The starting design was a 76-residue minibinder modelled against secoisolariciresinol dehydrogenase from Pentapetalae. All structures and effects on binding described here were computed, and none was measured.

Target sequence, possibly a single domain: MIPAKKGSIITIGSVSSSVGGVASHAYTSSQHAVVGLTKNVAAELGQFGIRVNCLSPYFIATPLTMNFFRMDESDASSVYSNLKEVALCSEDVAEAALFLGSDESKYMSGQNLALDGGFTVINPVFGLFAKPK

Starting binder sequence: SSAAEIAAQREAFKEAVKDLLAELGMPENAEKAIEEMLDAMMEFADQVDDSGDILVLVHGETPDGTVKAVTGRLSN

Structure prediction before any mutation:
Amino acid sequence: MIPAKKGSIITIGSVSSSVGGVASHAYTSSQHAVVGLTKNVAAELGQFGIRVNCLSPYFIATPLTMNFFRMDESDASSVYSNLKEVALCSEDVAEAALFLGSDESKYMSGQNLALDGGFTVINPVFGLFAKPK
Amino acid sequence: SSAAEIAAQREAFKEAVKDLLAELGMPENAEKAIEEMLDAMMEFADQVDDSGDILVLVHGETPDGTVKAVTGRLSN
């Protein structure tokens, strides 16, 4: 029996799936494992037209998260953000998940989509484009 | 949440996914593969000392064009 042509599985994890240093050892390891599982299940389910992807967001701006950062001035000043003037919100994650479920992403499978403002792929320490204060 | 509440939520999610897959007309081996994936993710979540969110969305379109989805949280 041929299943319906439009099936999509989306696992929502974190940037910890592709980098270290931002979470515990166990959480980081489990997030990396989910990415590996995503690839293998995508291979198995592709024969049924089912896509399997992981969405890996950075810190999500919520009332709790925003209050926490405002209550800790030291933490706020030390939190790296490559993409300035923008905070990630739960609505942004929902829109990316909708994209991964839609025909607009019909050929994306086995992928780990970072929603992170470049956090996992840009080295901020090198400072090539840094301006003097 | 207690261990019993987490287990019940996970079983309810697996049943909801099974019902969705049947409604989508998915074959039994696709259903088994998805169940194995969910079980593996639950095992990963159980190895974490702190609560990290692992959310799973299963989405499909029925033959009549209706879009349906089931969402589950697998974290402790």

The binder's first strand paired with a target strand, with Leu55, Leu57, His59 and Glu61 forming backbone hydrogen bonds to target Ile12, Ile10, Ser8 and the adjoining loop residue Lys6, respectively. Its second helix laid Ile34, Met37, Met41 and Phe44 across a hydrophobic surface that included target Ile9, Val34, Leu37, Val41 and Leu45. Near the start of that helix, binder Pro27, Asn29 and Ala30 gathered around target Phe48. Each variant was made from the working design, the best-ranked sequence at that point.

## Variant 1

Binder Ile34→Trp and Phe44→Leu altered the second helix, where Ile34 had touched target Ile9 and Leu45, and Phe44 had covered target Ala33, Val34 and Leu37. Predicted affinity was far lower. Trp34 kept only target Ile9, and Leu44 only target Ala33. Both replacements were hydrophobic, which suggested that shape mattered as well as chemistry.

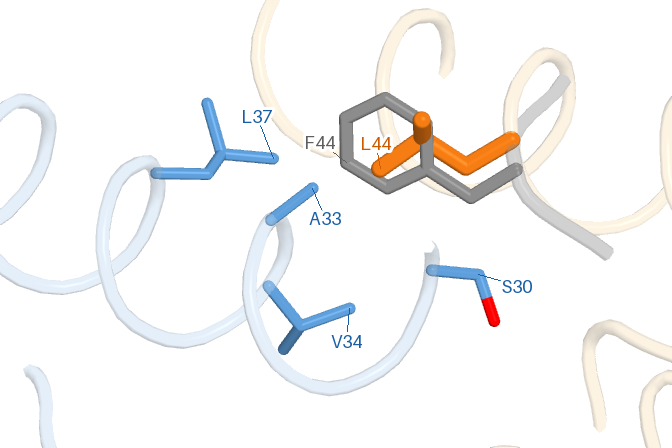
Binder Phe44→Leu, with the old side chain in gray, the new one in orange, and target Ser30, Ala33, Val34 and Leu37 in blue. Dashes in these pictures mark polar contacts in a single prediction; the text follows the consensus of the predictions, so the two can differ.

## Variant 2

Binder Ala30, which lay against target Phe48, and Met37, which spanned target Ile9, Leu37 and Val41, underwent Ala30→Trp and Met37→Leu. The variant ranked far worse. It could not be placed reliably on the target, so no new contacts could be assigned. Tryptophan may have been too large for the space beside target Phe48, although the leucine could also have contributed.

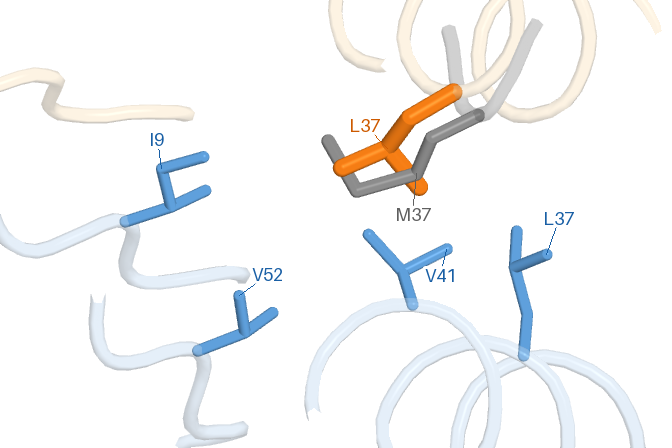
Binder Met37→Leu with target Ile9, Leu37, Val41 and Val52.

## Variant 3

Binder Ile34→Leu was combined with Asp53→Tyr. The isoleucine had bridged target Ile9 and Leu45, while the loop aspartate had grazed target Ile12, Tyr27 and Gln31. The pair was predicted to impair binding. Leu34 lost target Leu45, and Tyr53 stayed peripheral. Moving the side-chain branch may have disturbed the seating of the helix, since binder Glu36 now lay near the similarly charged target Glu44.

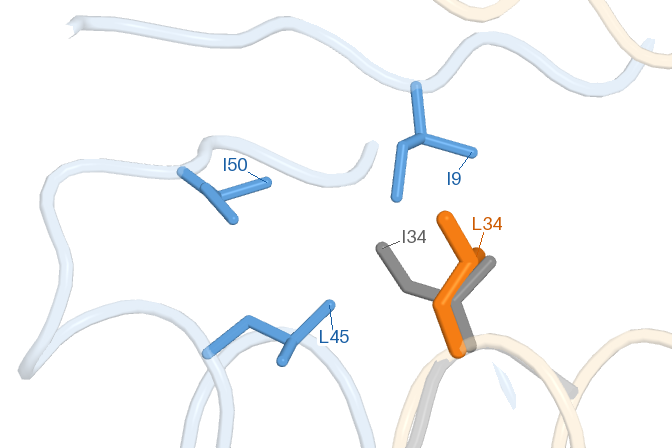
Binder Ile34→Leu with target Ile9, Leu45 and Ile50.

## Variant 4

The binder received Gln47→Asn and Glu61→Tyr. Gln47 had brushed target Ala26, whereas Glu61 had rested against target Lys6 and formed a salt bridge with it. Predicted affinity was lower. Asn47 remained marginal, and Tyr61 kept only the backbone hydrogen bond. Losing the charge pair was a plausible cost, apparently not offset by a new hydrogen bond from binder His59 to target Ser8.

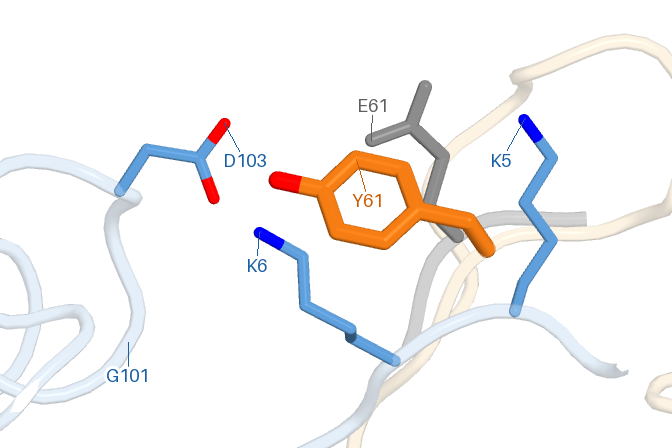
Binder Glu61→Tyr with target Lys5, Lys6, Gly101 and Asp103.

## Variant 5

Leu24→Tyr and Gly60→Asp replaced binder residues with only faint contacts, the first to target Ala4 and the second to target Lys6 and Gly7. This variant ranked far worse. The binder adopted a different pose, in which neither new residue held a consistent contact. A charged side chain in place of glycine may have disrupted strand pairing, but the contacts did not establish a cause.

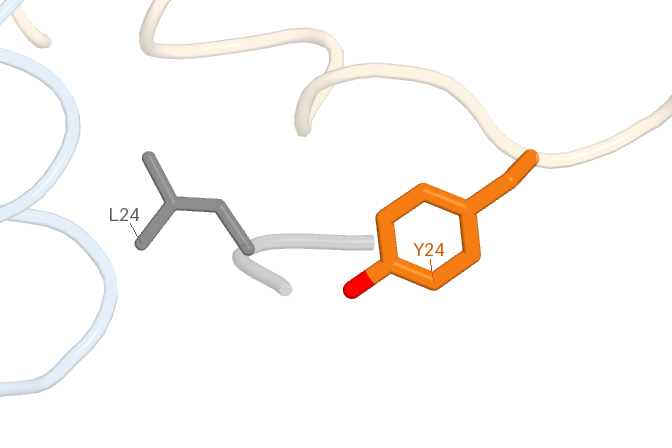
Binder Leu24→Tyr, with the old binder overlaid on the new pose and no target residue near enough to draw.

## Variant 6

Binder Met26→Gln changed a loop residue resting on target Ile50, and Leu57→Ile changed a strand residue lying against target Ile10. Together they were predicted to improve binding, and both entered the working design. Gln26 retained target Ile50, reached target Lys6, and hydrogen-bonded to the backbones of target Lys6 and Phe48. Ile57 kept its backbone bond but lost side-chain packing. The glutamine amide may have anchored the loop in a way that methionine could not, although its effect was not isolated.

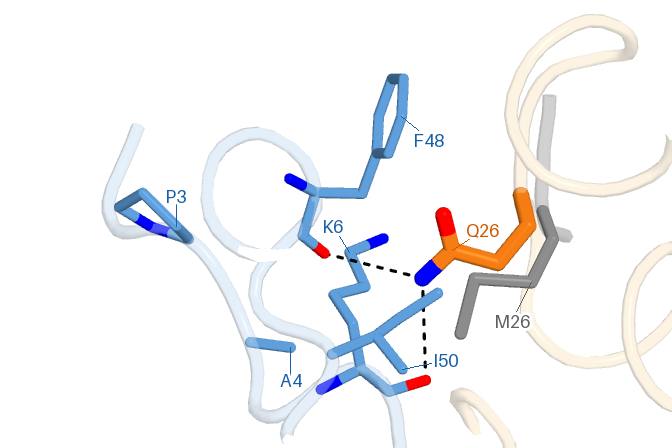
Binder Met26→Gln with target Pro3, Ala4, Lys6, Phe48 and Ile50.

## Variant 7

The binder mutations were Ala33→Glu, at a position touching target Glu44, and Phe44→Ile, at one covering target Ala33, Val34 and Leu37. Predicted affinity fell far below that of the working design. The binder docked differently, with Glu33 hydrogen-bonded to target Ser30 and Ile44 against target Ile9. Repulsion from target Glu44, loss of the aromatic ring, or both could have destabilized the original arrangement.

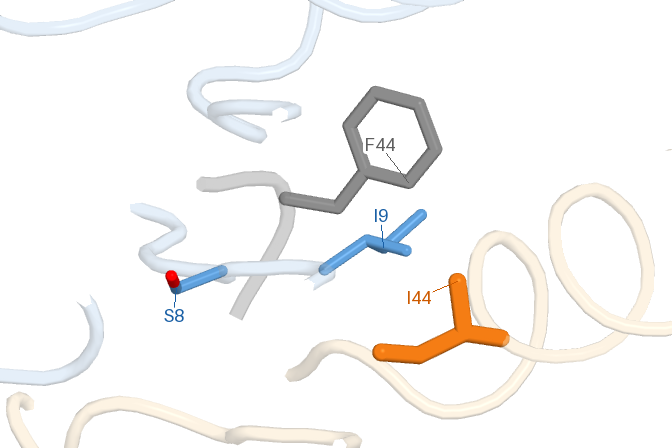
Binder Phe44→Ile with target Ser8 and Ile9, the old binder overlaid on the new pose.

## Variant 8

Binder Ile34→Asp and Phe44→Tyr replaced the residues that had met target Ile9 and Leu45, and target Ala33, Val34 and Leu37, respectively. The variant ranked worse. In a different pose, Asp34 scarcely reached the target, while Tyr44 lay along target Gly7, Ser8 and Ile9 and hydrogen-bonded to the Ser8 backbone. The cost of burying a carboxylate or hydroxyl on a hydrophobic surface probably disfavored the earlier placement.

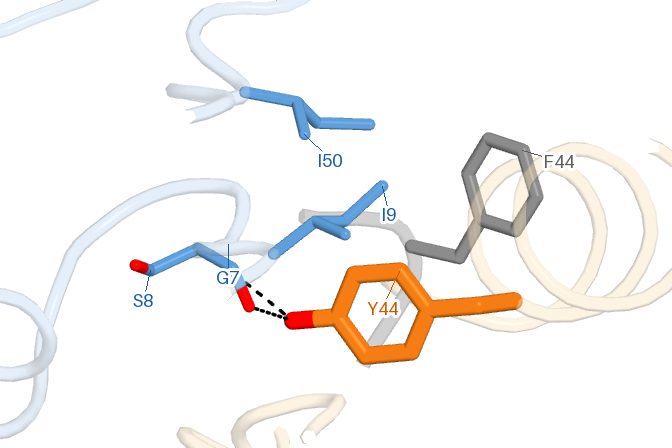
Binder Phe44→Tyr with target Gly7, Ser8, Ile9 and Ile50, the old binder overlaid on the new pose.

## Variant 9

The binder reversion Gln26→Met accompanied Ile57→Phe. Gln26 had bonded to the backbones of target Lys6 and Phe48, and Ile57 had paired with target Ile10. These mutations were predicted to impair binding. Met26 touched only target Ile50, whereas Phe57 kept the pairing and added packing against target Ile10 and Ile12. The result was consistent with useful hydrogen bonds from the loop, though a poorly accommodated ring could not be excluded.

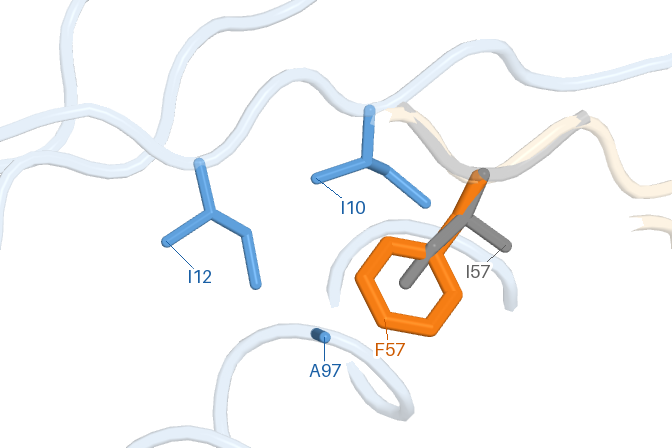
Binder Ile57→Phe with target Ile10, Ile12 and Ala97.

## Variant 10

Leu55→Asn and Val56→Leu altered neighbors in the binder strand. Leu55 had met target Ile12 through both backbone and side chain, and Val56 had skimmed target Ile9, Ile10 and Thr11. Predicted affinity was much lower. Asn55 preserved both kinds of contact and Leu56 settled against target Ile9 and Thr11, but binder Met41 lost target Leu37. Possibly the polar amide suited target Ile12 poorly, or the larger leucine crowded the binder helix.

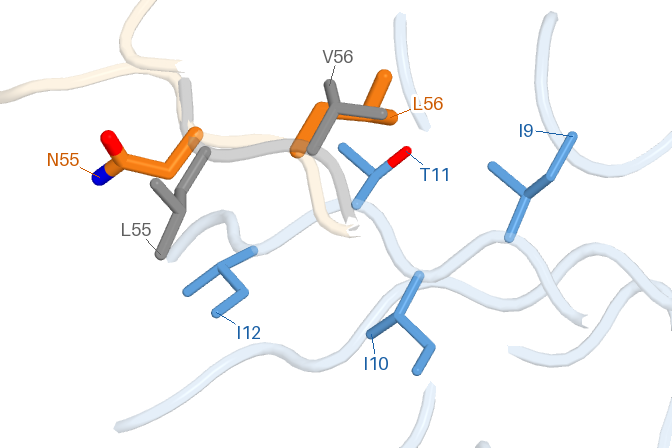
Binder Leu55→Asn and Val56→Leu with target Ile9, Ile10, Thr11 and Ile12.

## Variant 11

Binder Pro27→Leu replaced a loop residue lying on target Phe48, and Gln47→Leu replaced one just reaching target Ala26. The variant ranked far worse. The binder moved to another pose, leaving Leu27 in faint contact with target Ala26 and Leu47 without a stable partner. Proline restricts the backbone and may have held the loop in a shape that fitted target Phe48.

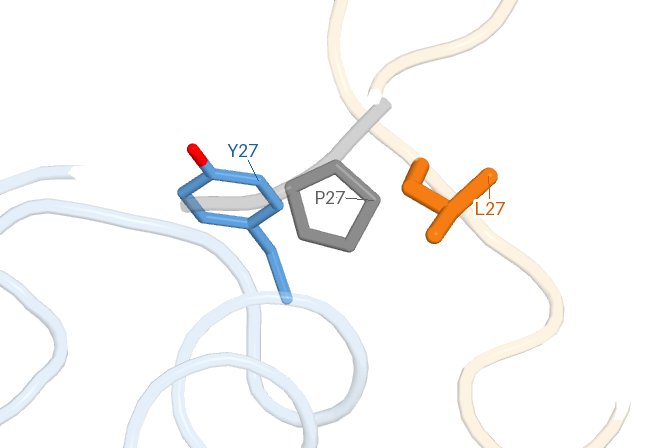
Binder Pro27→Leu with target Tyr27, the old binder overlaid on the new pose.

## Variant 12

Asn29→Ser and Ala30→Gly shortened two binder residues that had both contacted target Phe48. They were predicted to impair binding severely. Ser29 still met the ring, but Gly30 only grazed it. Packing also rearranged along the helix, where, despite some gains, binder Met37, Met41 and Phe44 lost target Leu37, Thr11 and Val34, respectively. Glycine may have both removed a well-fitted methyl group and loosened the helix.

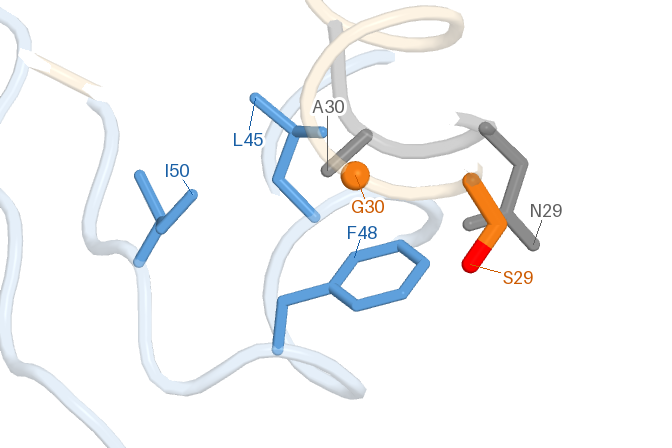
Binder Ala30→Gly and Asn29→Ser with target Leu45, Phe48 and Ile50.

## Variant 13

Binder Ala40→Gln was paired with Ile54→Leu. In the working design, Ala40 had only brushed target Leu37, and Ile54 had lightly touched target Thr11, Ile12, Gln31 and Val34. Predicted affinity was higher, and both mutations were carried forward. Gln40 packed against target Leu37, while Leu54 remained peripheral. The longer glutamine may have extended coverage of the target helix, but the two contributions were not separated.

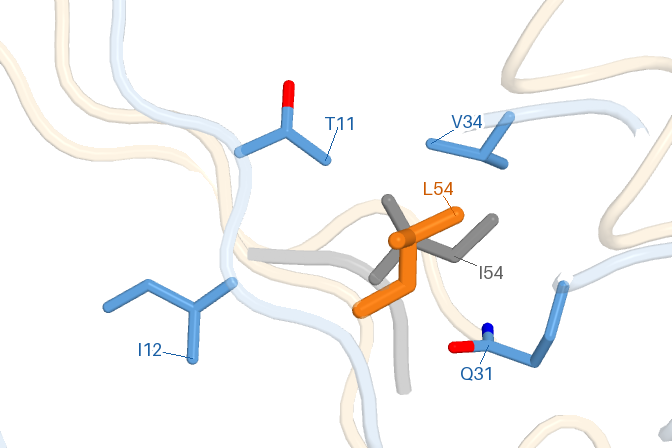
Binder Ile54→Leu with target Thr11, Ile12, Gln31 and Val34.

## Variant 14

Binder Leu24→Tyr was now combined with Ala33→Leu. Leu24 had skirted target Lys5 and Lys6, and Ala33 had sat against target Glu44. The variant ranked far worse than the updated working design. Tyr24 made little contact and Leu33 gained target Leu45, but the pose shifted and binder Gln26 lost its hydrogen bond to target Phe48. Extra bulk at either position may have displaced the binder.

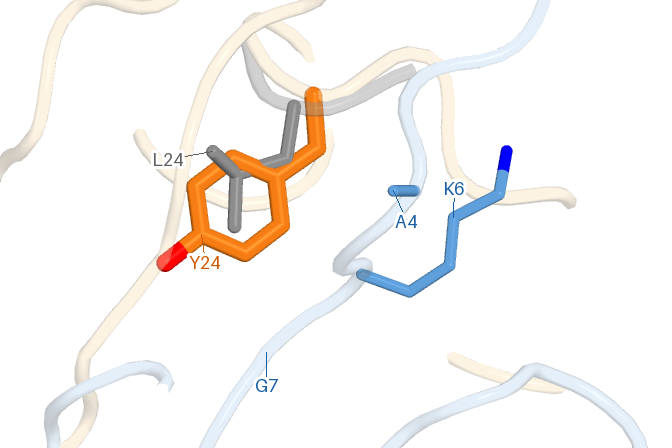
Binder Leu24→Tyr with target Ala4, Lys6 and Gly7.

## Variant 15

Asn29→Glu changed a binder contact with target Phe48, and Met37→Phe changed the binder residue spanning target Ile9, Leu37 and Val41. Predicted affinity was essentially unchanged, and the working design was retained. Both new residues kept their predecessors' partners, although binder Glu36 came close to the negative charge of target Glu44. The hydrophobic site appeared able to accept an aromatic ring.

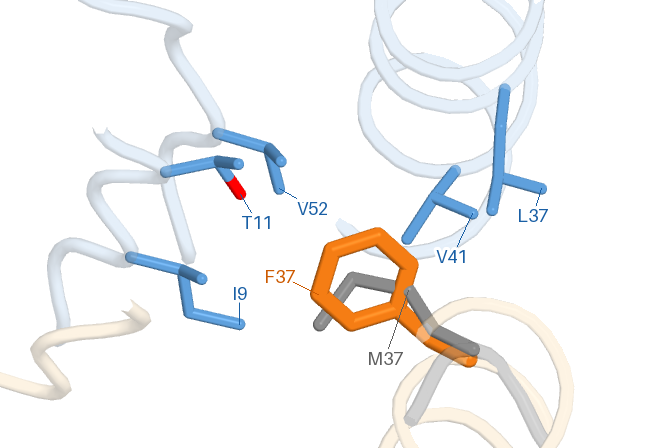
Binder Met37→Phe with target Ile9, Thr11, Leu37, Val41 and Val52.

## Variant 16

Binder Met37→Ile and Met41→Arg replaced two methionines, the first touching target Ile9, Leu37 and Val41 and the second target Thr11, Val34 and Leu37. The pair was predicted to impair binding. In a different pose, Ile37 made only glancing contacts, while Arg41 lay on target Val41 and formed a salt bridge with target Glu44. That bridge apparently could not compensate for the hydrophobic packing given up.

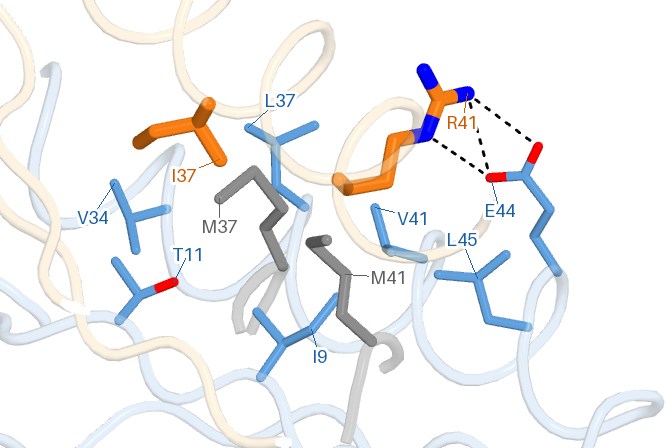
Binder Met41→Arg and Met37→Ile with target residues including Ile9, Leu37, Val41 and Glu44, the old binder overlaid on the new pose.

## Variant 17

Binder Asn29→Ser and Pro63→Ile replaced residues that had rested on target Phe48 and Ala4, respectively. Predicted affinity was far lower. The binder was placed differently, and neither new residue maintained a target contact. Both variants containing Ser29 had fared poorly, but each carried another mutation, and the contacts left the cause unresolved.

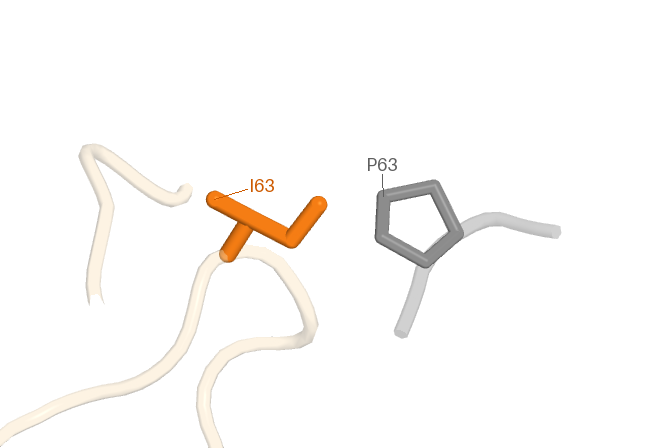
Binder Pro63→Ile, with the old binder overlaid on the new pose and no target residue near enough to draw.

## The final design and the target's preferences

Variant 13 was the best design overall. It carried Met26→Gln, Ala40→Gln, Ile54→Leu and Leu57→Ile, ranked far better than the starting design, and had a confidently predicted interface.

Final binder sequence: SSAAEIAAQREAFKEAVKDLLAELGQPENAEKAIEEMLDQMMEFADQVDDSGDLLVIVHGETPDGTVKAVTGRLSN

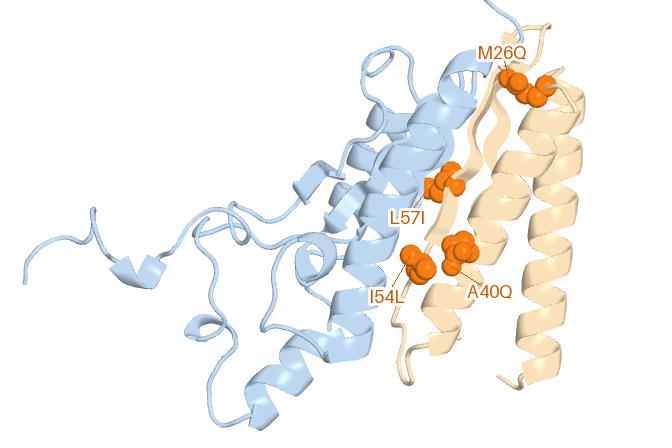
The final complex, with the target in pale blue, the binder in pale orange, and side chains that differ from the start as orange spheres.

Because mutations were made in pairs, preferences at single positions remained inferences. The predictions favored a hydrophobic helical face, with binder Ile34, Met37, Met41 and Phe44 covering target Ile9 and the neighboring target helix, and phenylalanine apparently tolerated at binder position 37. They also favored a paired strand, with hydrophobic binder Leu55 and Ile57 against target Ile12 and Ile10, and binder His59 against target Ser8. The case for binder Glu61 was less certain, since in the final model it had lost its salt bridge and lay near target Asp103.

At the margins, the predictions favored glutamine at binder position 26, which still bonded to the backbone of target Phe48, and at position 40, which reached target Leu37. They favored keeping binder Pro27 and Ala30 against target Phe48, and a small residue at binder position 33. The changes they disfavored included charge within the hydrophobic face, replacement of binder Ile34 or Phe44, added bulk at binder positions 24, 30 and 33, glycine at position 30, and polar substitutions at strand positions 55 and 60.